The target is a Death-on-curing family protein from Methanomicrobiaceae.

Target sequence: MSTPEKLSPLARHIIFVQTQIIHRSDLPEDRGAAGIVRDYGVFGSIDFFLEYEAKFDTLADSVKRVAWILYAIAVRHPFQNGNKRTAFIVADAILREEWGFHIGASQSEKGNFLIEVADYQHDVDDVERWIWKYLEKN

Starting minibinder: MSEHEEAYEEYQKARNEFKKEYSKAVKEGDKEEMKKALAKFYAKDYEIMKKYLGVDKEEYIRIFNRFVNR

Here is the predicted structure of the unmutated complex.
Amino acid sequence: MSTPEKLSPLARHIIFVQTQIIHRSDLPEDRGAAGIVRDYGVFGSIDFFLEYEAKFDTLADSVKRVAWILYAIAVRHPFQNGNKRTAFIVADAILREEWGFHIGASQSEKGNFLIEVADYQHDVDDVERWIWKYLEKN
Amino acid sequence: MSEHEEAYEEYQKARNEFKKEYSKAVKEGDKEEMKKALAKFYAKDYEIMKKYLGVDKEEYIRIFNRFVNR
């Protein structure tokens, strides 16, 4: 069983991002949701995938890794709230921090796609293709 | 198909070839073939970034070294 002290650095980063999103939010539905994780198992599955399926430090594997992170958070809803926002922001932040790239989709393009992912309209390969479609150098 | 969709397709093909070569080398314990497979994959990664994202070789090496050393 995963606990905060046994979470990977990536899982801690994801939770930190969610907490910041919720703390900065004025939305009534976000009140009290900072750091509230309903399913820690999602983080274990992310860690497993990254270790076994996309472990190399190439841009291409990095895109595959962030696609899986975005997909898993948006689809499996590990948090009480803020799952779609957290999914996108974490994926985008990793690309910015590690490669100097970002996902240059418009606000409406991001919102529509994340809603579709959360509604089970895309598999993880679709997410990977979508990220490649909008990938831009900073 | 956009340029970036083409990048995705080229990468998937290169990655599939890499996985076959690397898995075989690991199973055989052949460290030199592991290094060759990795070098080939990194060279293709650079070619894709150069072609589709305008990354030159000097920039790619700086980016790559930063990640490897983390």
């Amino acid at each position: 069983m995963s606990t905060p002290e046994k979470l990977s650095p990536l899982a801690r980063h994801i939770i930190f991002v969610q907490t910041q999103i919720i703390h900065r939010s004025d939305l009534p539905e976000d009140r009290g949701a900072a750091g509230i994780v309903r399913d820690y198992g999602v983080f274990g599955s992310i860690d497993f995938f990254l270790e076994y399926e996309a472990k190399f430090d190439t841009l291409a594997d990095s895109v595959k890794r962030v696609a899986w992170i975005l997909y898993a958070i948006a689809v499996r809803h590990p948090f009480q709230n803020g799952n779609k926002r957290t999914a996108f922001i974490v994926a985008d932040a990793i690309l910015r921090e590690e490669w100097g790239f970002h996902i240059g989709a418009s606000q409406s393009e991001k919102g529509n796609f994340l809603i579709e992912v959360a509604d089970y309209q895309h598999d993880v390969d679709d997410v990977e293709r979508w990220i490649w479609k909008y990938l831009e150098k900073n | 198909m956009s340029e970036h969709e083409e990048a995705y397709e080229e990468y998937q093909k290169a990655r599939n070839e890499f996985k076959k070569e690397y898995s075989k080398a690991v199973k055989e314990g052949d460290k030199e073939e592991m290094k060759k497979a990795l070098a080939k994959f990194y060279a293709k990664d650079y070619e894709i970034m150069k072609k589709y994202l305008g990354v030159d070789k000097e920039e790619y090496i700086r980016i790559f070294n930063r990640f490897v050393n983390r």

All structures and effects on binding described here were computed, not measured.

## Step 1: Y11F and E59L

The starting design served as the first parent, and substituting Y11F in its first helix and E59L in its third gave a variant that ranked lower. Neither sequence could be placed reliably on the target, so no contacts explain the decline. Both substitutions were dropped.

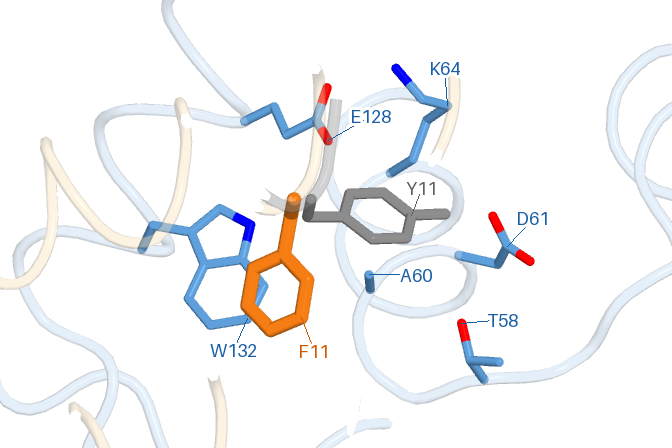
Binder Y11F, with the old side chain in gray, the new one in orange and target residues, including A60, D61 and W132, in blue. Each close-up shows one of several predicted models, with close polar atoms joined by dashes; the text counts only contacts that most of the models share.

## Step 2: A7L and E59N

A7L in helix 1, paired with E59N in helix 3, was predicted to diminish binding. The pair added hydrophobic bulk and removed a negative charge, but the binder still had no dependable position from which to interpret either change. The parent was kept.

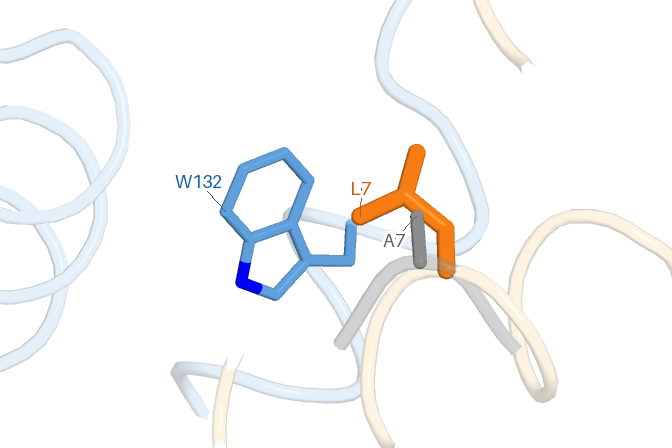
Binder A7L beside target W132.

## Step 3: Y8H and R66N

With Y8H in helix 1 and R66N in helix 3, the design ranked lower than the parent and was set aside. One aromatic ring shrank, and a long cation became a short amide. The binding geometry remained uncertain, leaving the cause unknown.

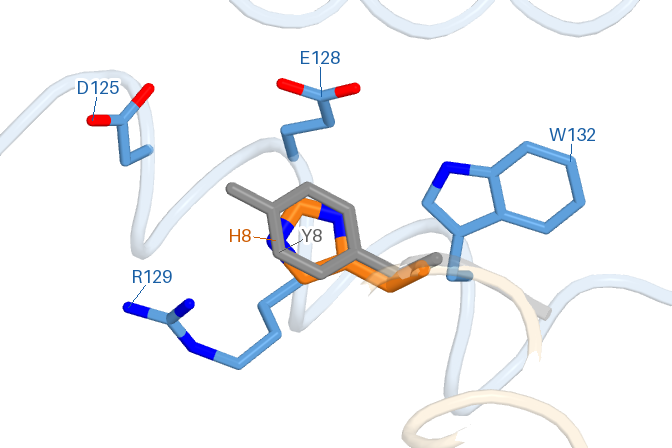
Binder Y8H with target D125, E128, R129 and W132.

## Step 4: M49A and F67L

After M49A in helix 2 and F67L in helix 3, the modelled interface improved greatly, and this variant became the parent. The binder now adopted a well-defined position, with its L67 against target D57, E98 and W99, while its A49 only grazed target L59.

Both side chains had become smaller, so the originals may have obstructed a close fit. Without reliable earlier contacts or a test of either substitution alone, the credit cannot be divided.

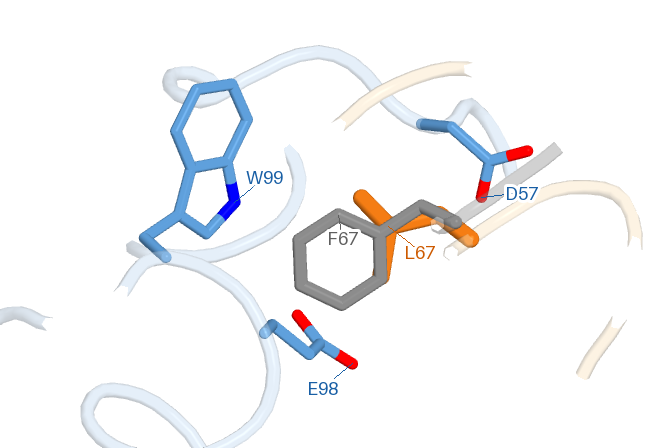
Binder F67L among target D57, E98 and W99.

## Step 5: Y42H and L67Y

Combining Y42H in helix 2 with L67Y in helix 3 was predicted to diminish binding sharply. Binder H42 preserved the tyrosine's hydrogen bond to the target D57 backbone and its packing with target D57 and T58. Binder Y67 gained a hydrogen bond to target R65 but lost contact with target E98.

Elsewhere, binder F41 and Y60 parted from target A60 and W99, respectively, and binder K19 lost its salt bridge to target E53. Restoring a ring at position 67 may have disturbed the fit, consistent with step 4, although Y42H could also have contributed. Neither was retained.

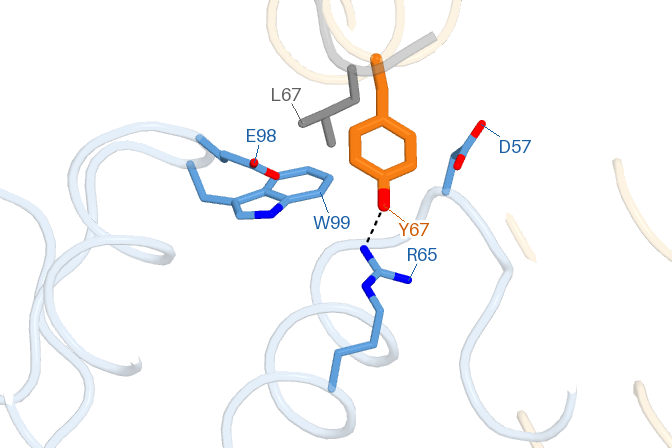
Binder L67Y with target D57, R65, E98 and W99.

## Step 6: H4L and F41R

The variant carrying H4L in helix 1 and F41R in helix 2 ranked far lower and was discarded. Binder L4 still touched target K133, but lacked the histidine's hydrogen bond to that residue's backbone and its contact with target W132. Binder R41 exchanged packing against target A60 for a salt bridge with target D61. The new charge pair apparently could not make up for what was lost.

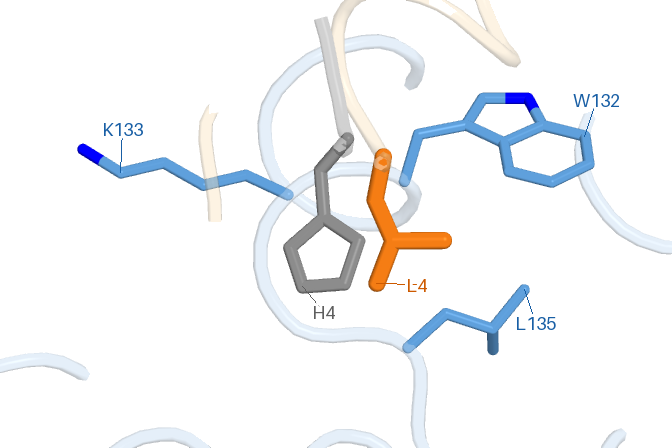
Binder H4L near target W132, K133 and L135.

## Step 7: Y22S and V55A

Y22S in helix 1 and V55A in the loop after helix 2 made the modelled interface deteriorate severely. In the parent, which was kept, Y22 rested against target F56 and V55 against target F101. The variant had no clear placement, perhaps because the shorter side chains left these hydrophobic rings poorly covered.

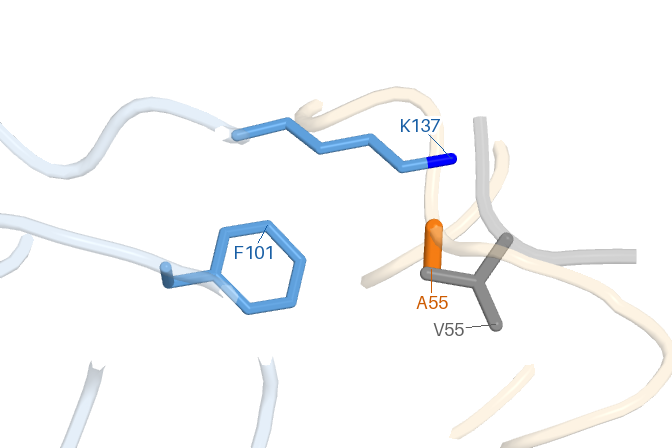
Binder V55A beside target F101 and K137.

## Step 8: E59D and R70Q

A design with E59D in helix 3 and R70Q at the C-terminus was predicted to bind much worse. Binder E59 had formed a salt bridge with target K137, and binder R70 had paired with target D57 and E98, despite the nearby positive charge of target R65. Neither replacement held a lasting contact, and binder Y22 also lost target F56.

Aspartate keeps glutamate's charge but is one carbon shorter, while glutamine is neutral, suggesting that reach, charge or both mattered. The parent stayed unchanged.

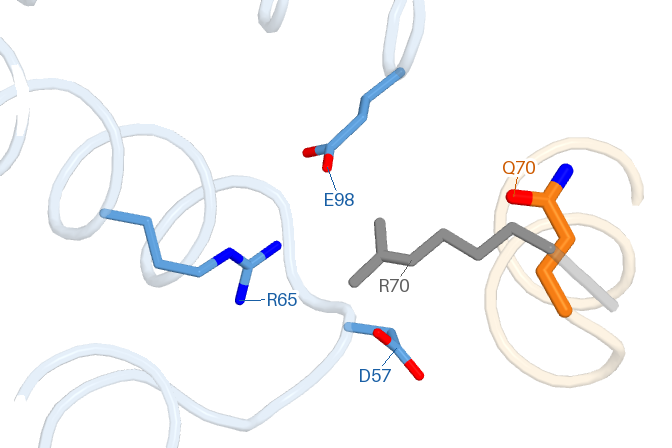
Binder R70Q with target D57, R65 and E98.

## Step 9: Y8F and R15F

The helix 1 substitutions Y8F and R15F together ranked far below the parent and were rejected. Binder Y8 had lain against target E128, R129 and W132. Binder R15 had made a salt bridge to target D61 and a hydrogen bond to the target E53 backbone, neither of which a phenylalanine side chain can supply. That loss may explain why the variant could not be positioned reliably, though the missing hydroxyl at position 8 cannot be excluded.

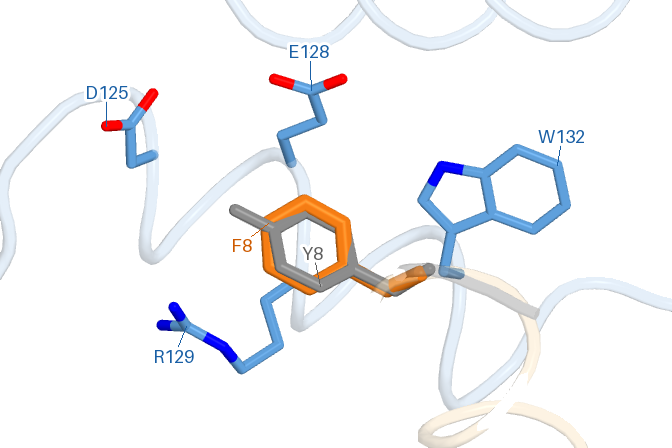
Binder Y8F near target D125, E128, R129 and W132.

## Step 10: H4K and A7R

Introducing H4K and A7R near the start of helix 1 was predicted to boost binding, and both were carried forward. Binder A7 had scarcely reached target W132, whereas R7 lay along target W132 and L135 and hydrogen-bonded to their backbones. Binder K4 still touched target K133, but gave up the histidine's backbone hydrogen bond there and its contact with target W132.

Arginine's long side chain suits donating hydrogen bonds to exposed carbonyls around the end of a target helix. A7R therefore seems the likelier contributor, although it was not tested alone.

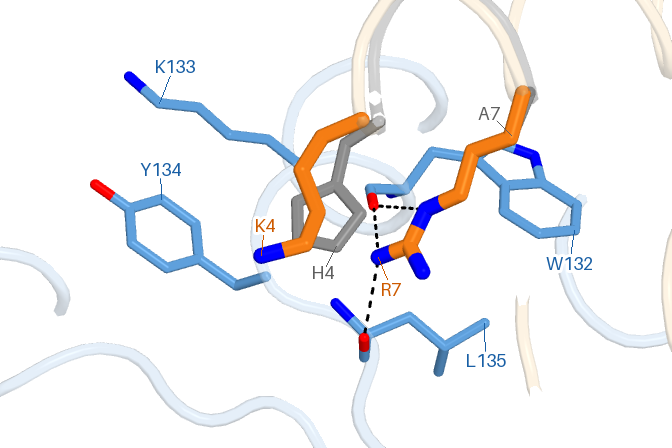
Binder H4K and A7R with target W132, K133, Y134 and L135.

## Step 11: E9D and F41L

The modelled interface deteriorated markedly with E9D in helix 1 and F41L in helix 2, so the parent stood. Binder E9 had only a marginal contact with target R129 to lose. Binder L41 kept target T58 but no longer reached target A60, and binder Y11 separated from target L59 and W132. New contacts elsewhere, such as binder I48 with target W132, did not compensate. As in step 6, losing the ring at position 41 was a plausible cause.

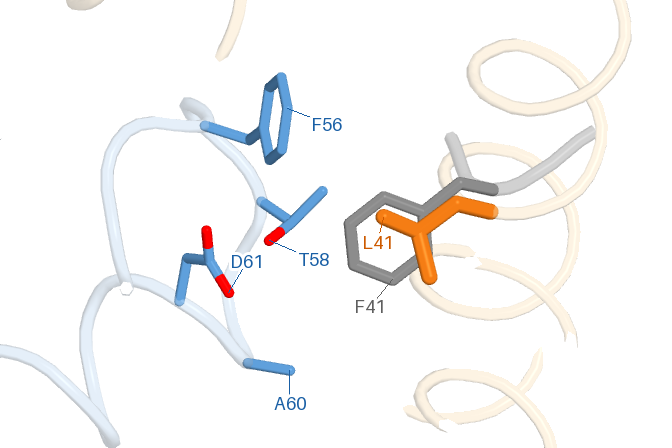
Binder F41L among target F56, T58, A60 and D61.

## Step 12: R15F and D45S

Pairing R15F in helix 1 with D45S in helix 2 gave a design predicted to bind far worse, with no trustworthy placement. Besides removing the polar interactions of binder R15, it replaced binder D45, which had hydrogen-bonded to the backbone of target L59 and A60. Those residues begin a helix, where free backbone NH groups welcome a carboxylate. Short, neutral serine was probably a poor stand-in. The pair was dropped.

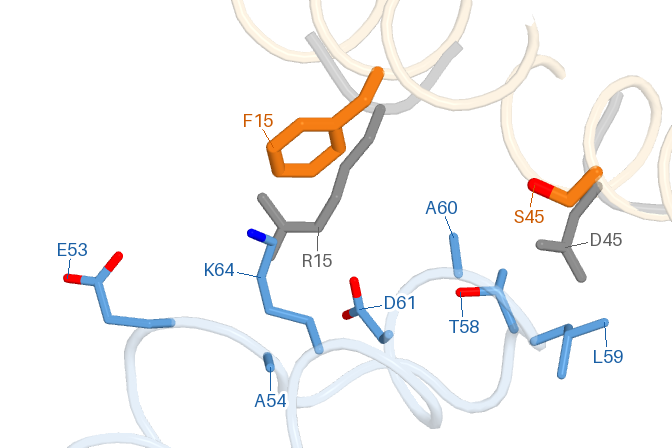
Binder R15F and D45S laid onto the parent's pose, with target E53, T58, L59, A60, D61 and K64.

## Step 13: Y11F and R70I

Y11F in helix 1 and R70I at the C-terminus ranked much lower and were not adopted. Binder F11 maintained the tyrosine's contacts with target L59, A60 and W132. Binder I70, however, lost the salt bridges to target D57 and E98 and found no stable partner. Taken with step 8, this points toward the missing arginine, though neither step isolated it.

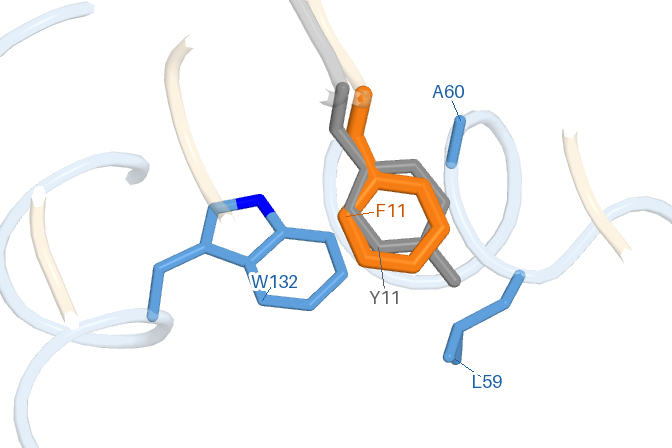
Binder Y11F with target L59, A60 and W132.

## Step 14: R15N and F41H

Together, R15N in helix 1 and F41H in helix 2 were predicted to diminish binding greatly, and the parent remained. The variant's position was uncertain, so only the old contacts offer clues. Asparagine lacks the charge and reach that binder R15 used at target D61, and histidine is smaller and more polar than the phenylalanine that had covered target T58 and A60.

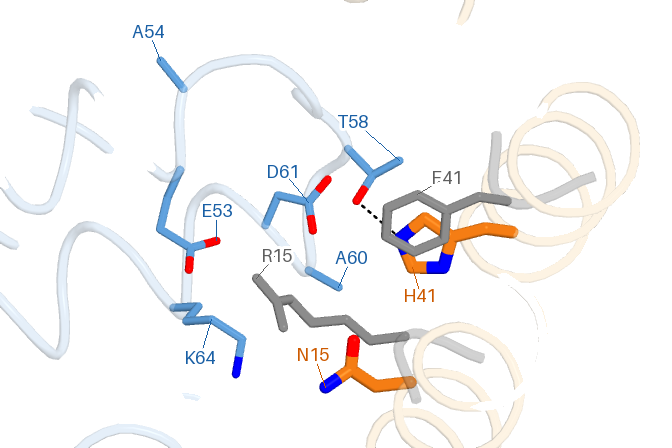
Binder R15N and F41H near target E53, T58, A60, D61 and K64.

## Step 15: L53F and F64V

With L53F in helix 2 and F64V in helix 3, the design ranked higher and became the new parent. Binder F53 retained the leucine's contacts with target F101 and L135 and extended to target L59 and W132. Binder V64, like the phenylalanine before it, only brushed the target.

Binder R7 gained a hydrogen bond to the target K133 backbone while losing its packing with target L135. Binder V68 met target D57, and binder G54 lost a hydrogen bond to target K137. The larger ring at position 53 probably filled the hydrophobic patch better, though trimming position 64 may also have helped.

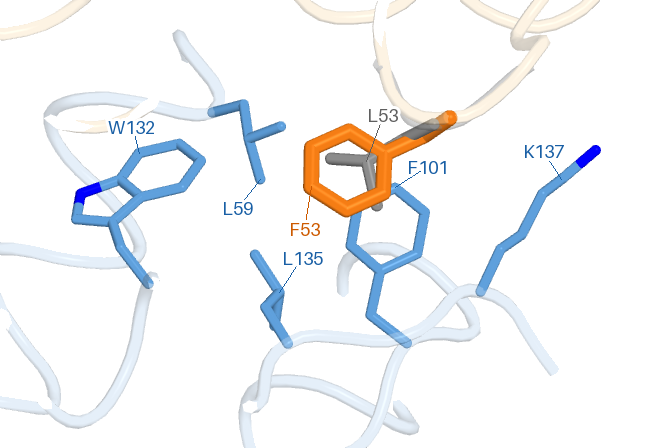
Binder L53F among target L59, F101, W132 and L135.

## Step 16: D45E and E59K

D45E in helix 2 and E59K in helix 3 caused a steep deterioration of the modelled interface, leaving no well-defined complex. Glutamate's extra carbon may have misaligned the carboxylate that bonded to the backbone of target L59 and A60. Meanwhile, binder K59 put a positive charge where the parent had paired with target K137, inviting repulsion. Both substitutions were discarded.

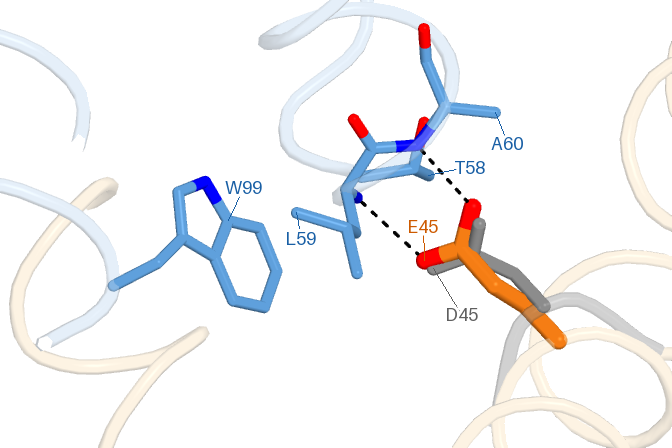
Binder D45E with target T58, L59, A60 and W99.

## Step 17: F18Y and F53V

The combination of F18Y in helix 1 and F53V in helix 2 was predicted to bind much worse than the parent, which was retained. Binder Y18 stayed against target F56. Binder V53 touched target F101, L135 and K137 but fell short of target L59 and W132, while binder Y11 and Y22 lost target L59 and F56, respectively. This echoed step 15 in suggesting that position 53 benefits from a large hydrophobic side chain.

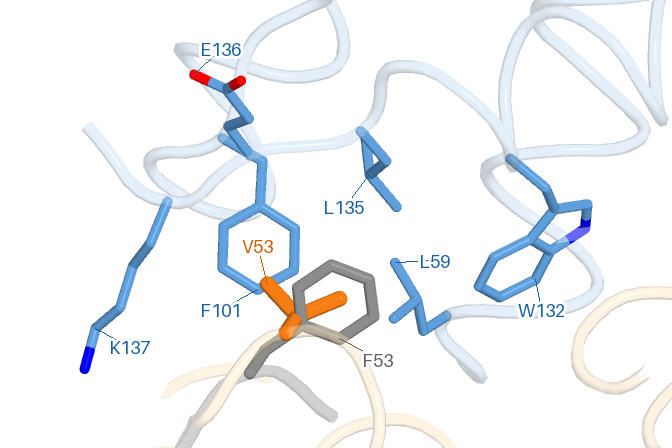
Binder F53V with target L59, F101, W132, L135 and K137.

## Step 18: Y11L and I63R

Y11L in helix 1 and I63R in helix 3 left predicted binding essentially unchanged. Binder L11 kept target A60 and W132 but lost target L59. Binder R63 preserved contact with target W99, reached target E98 and hydrogen-bonded to the target E97 backbone.

Binder R66, however, lost its hydrogen bonds to the backbone of target E97 and E98. Binder R15 switched its backbone partner from target E53 to A60 and gained a salt bridge to target E128. Gains and losses seem to have cancelled, and the parent was kept.

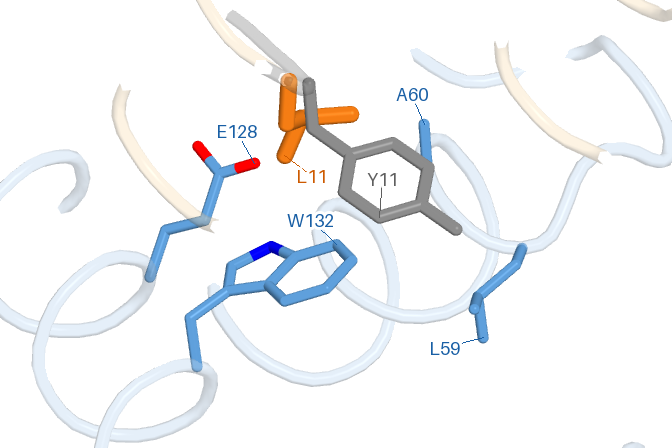
Binder Y11L near target L59, A60, E128 and W132.

## The resulting design

The best design came from step 15. It carried H4K, A7R, M49A, L53F, F64V and F67L, ranked far higher than the start and had a confidently modelled interface.

Final sequence: MSEKEERYEEYQKARNEFKKEYSKAVKEGDKEEMKKALAKFYAKDYEIAKKYFGVDKEEYIRIVNRLVNR

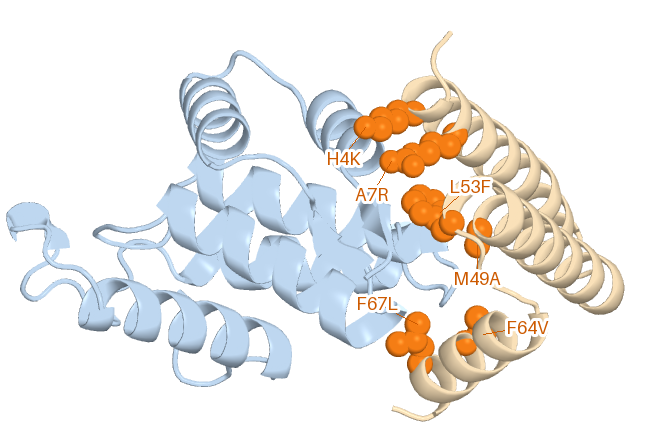
The whole final complex, with the target in pale blue, the binder in pale orange and side chains that differ from the start as orange spheres.

## What the target wants from a binder

Because substitutions came in pairs, preferences at single positions are inferences. The predictions favor a hydrophobic center, with binder F53 spanning target L59, F101, W132 and L135, and binder F41 covering target T58 and A60. Binder Y8 and Y11 add packing around target W132, although leucine was tolerated at position 11 alongside I63R. Binder F18 and Y22 cover target F56, binder V55 meets target F101, and a leucine at binder position 67 fits beside target W99, with small residues accepted at binder positions 49 and 64.

Around this center, the predictions favor polar side chains of matching length and charge. The binder's D45 caps the target helix at L59 and A60, and its R7 bonds to the backbone of target W132, K133 and L135. Salt bridges join binder R15 to target D61, binder E59 to target K137, and binder R70 to target D57 and E98. The changes to avoid, as modelled, are an aromatic ring at binder position 67, smaller or more polar residues at 41, a small residue at 53, and replacements that shorten, lengthen, neutralize or reverse those charged anchors.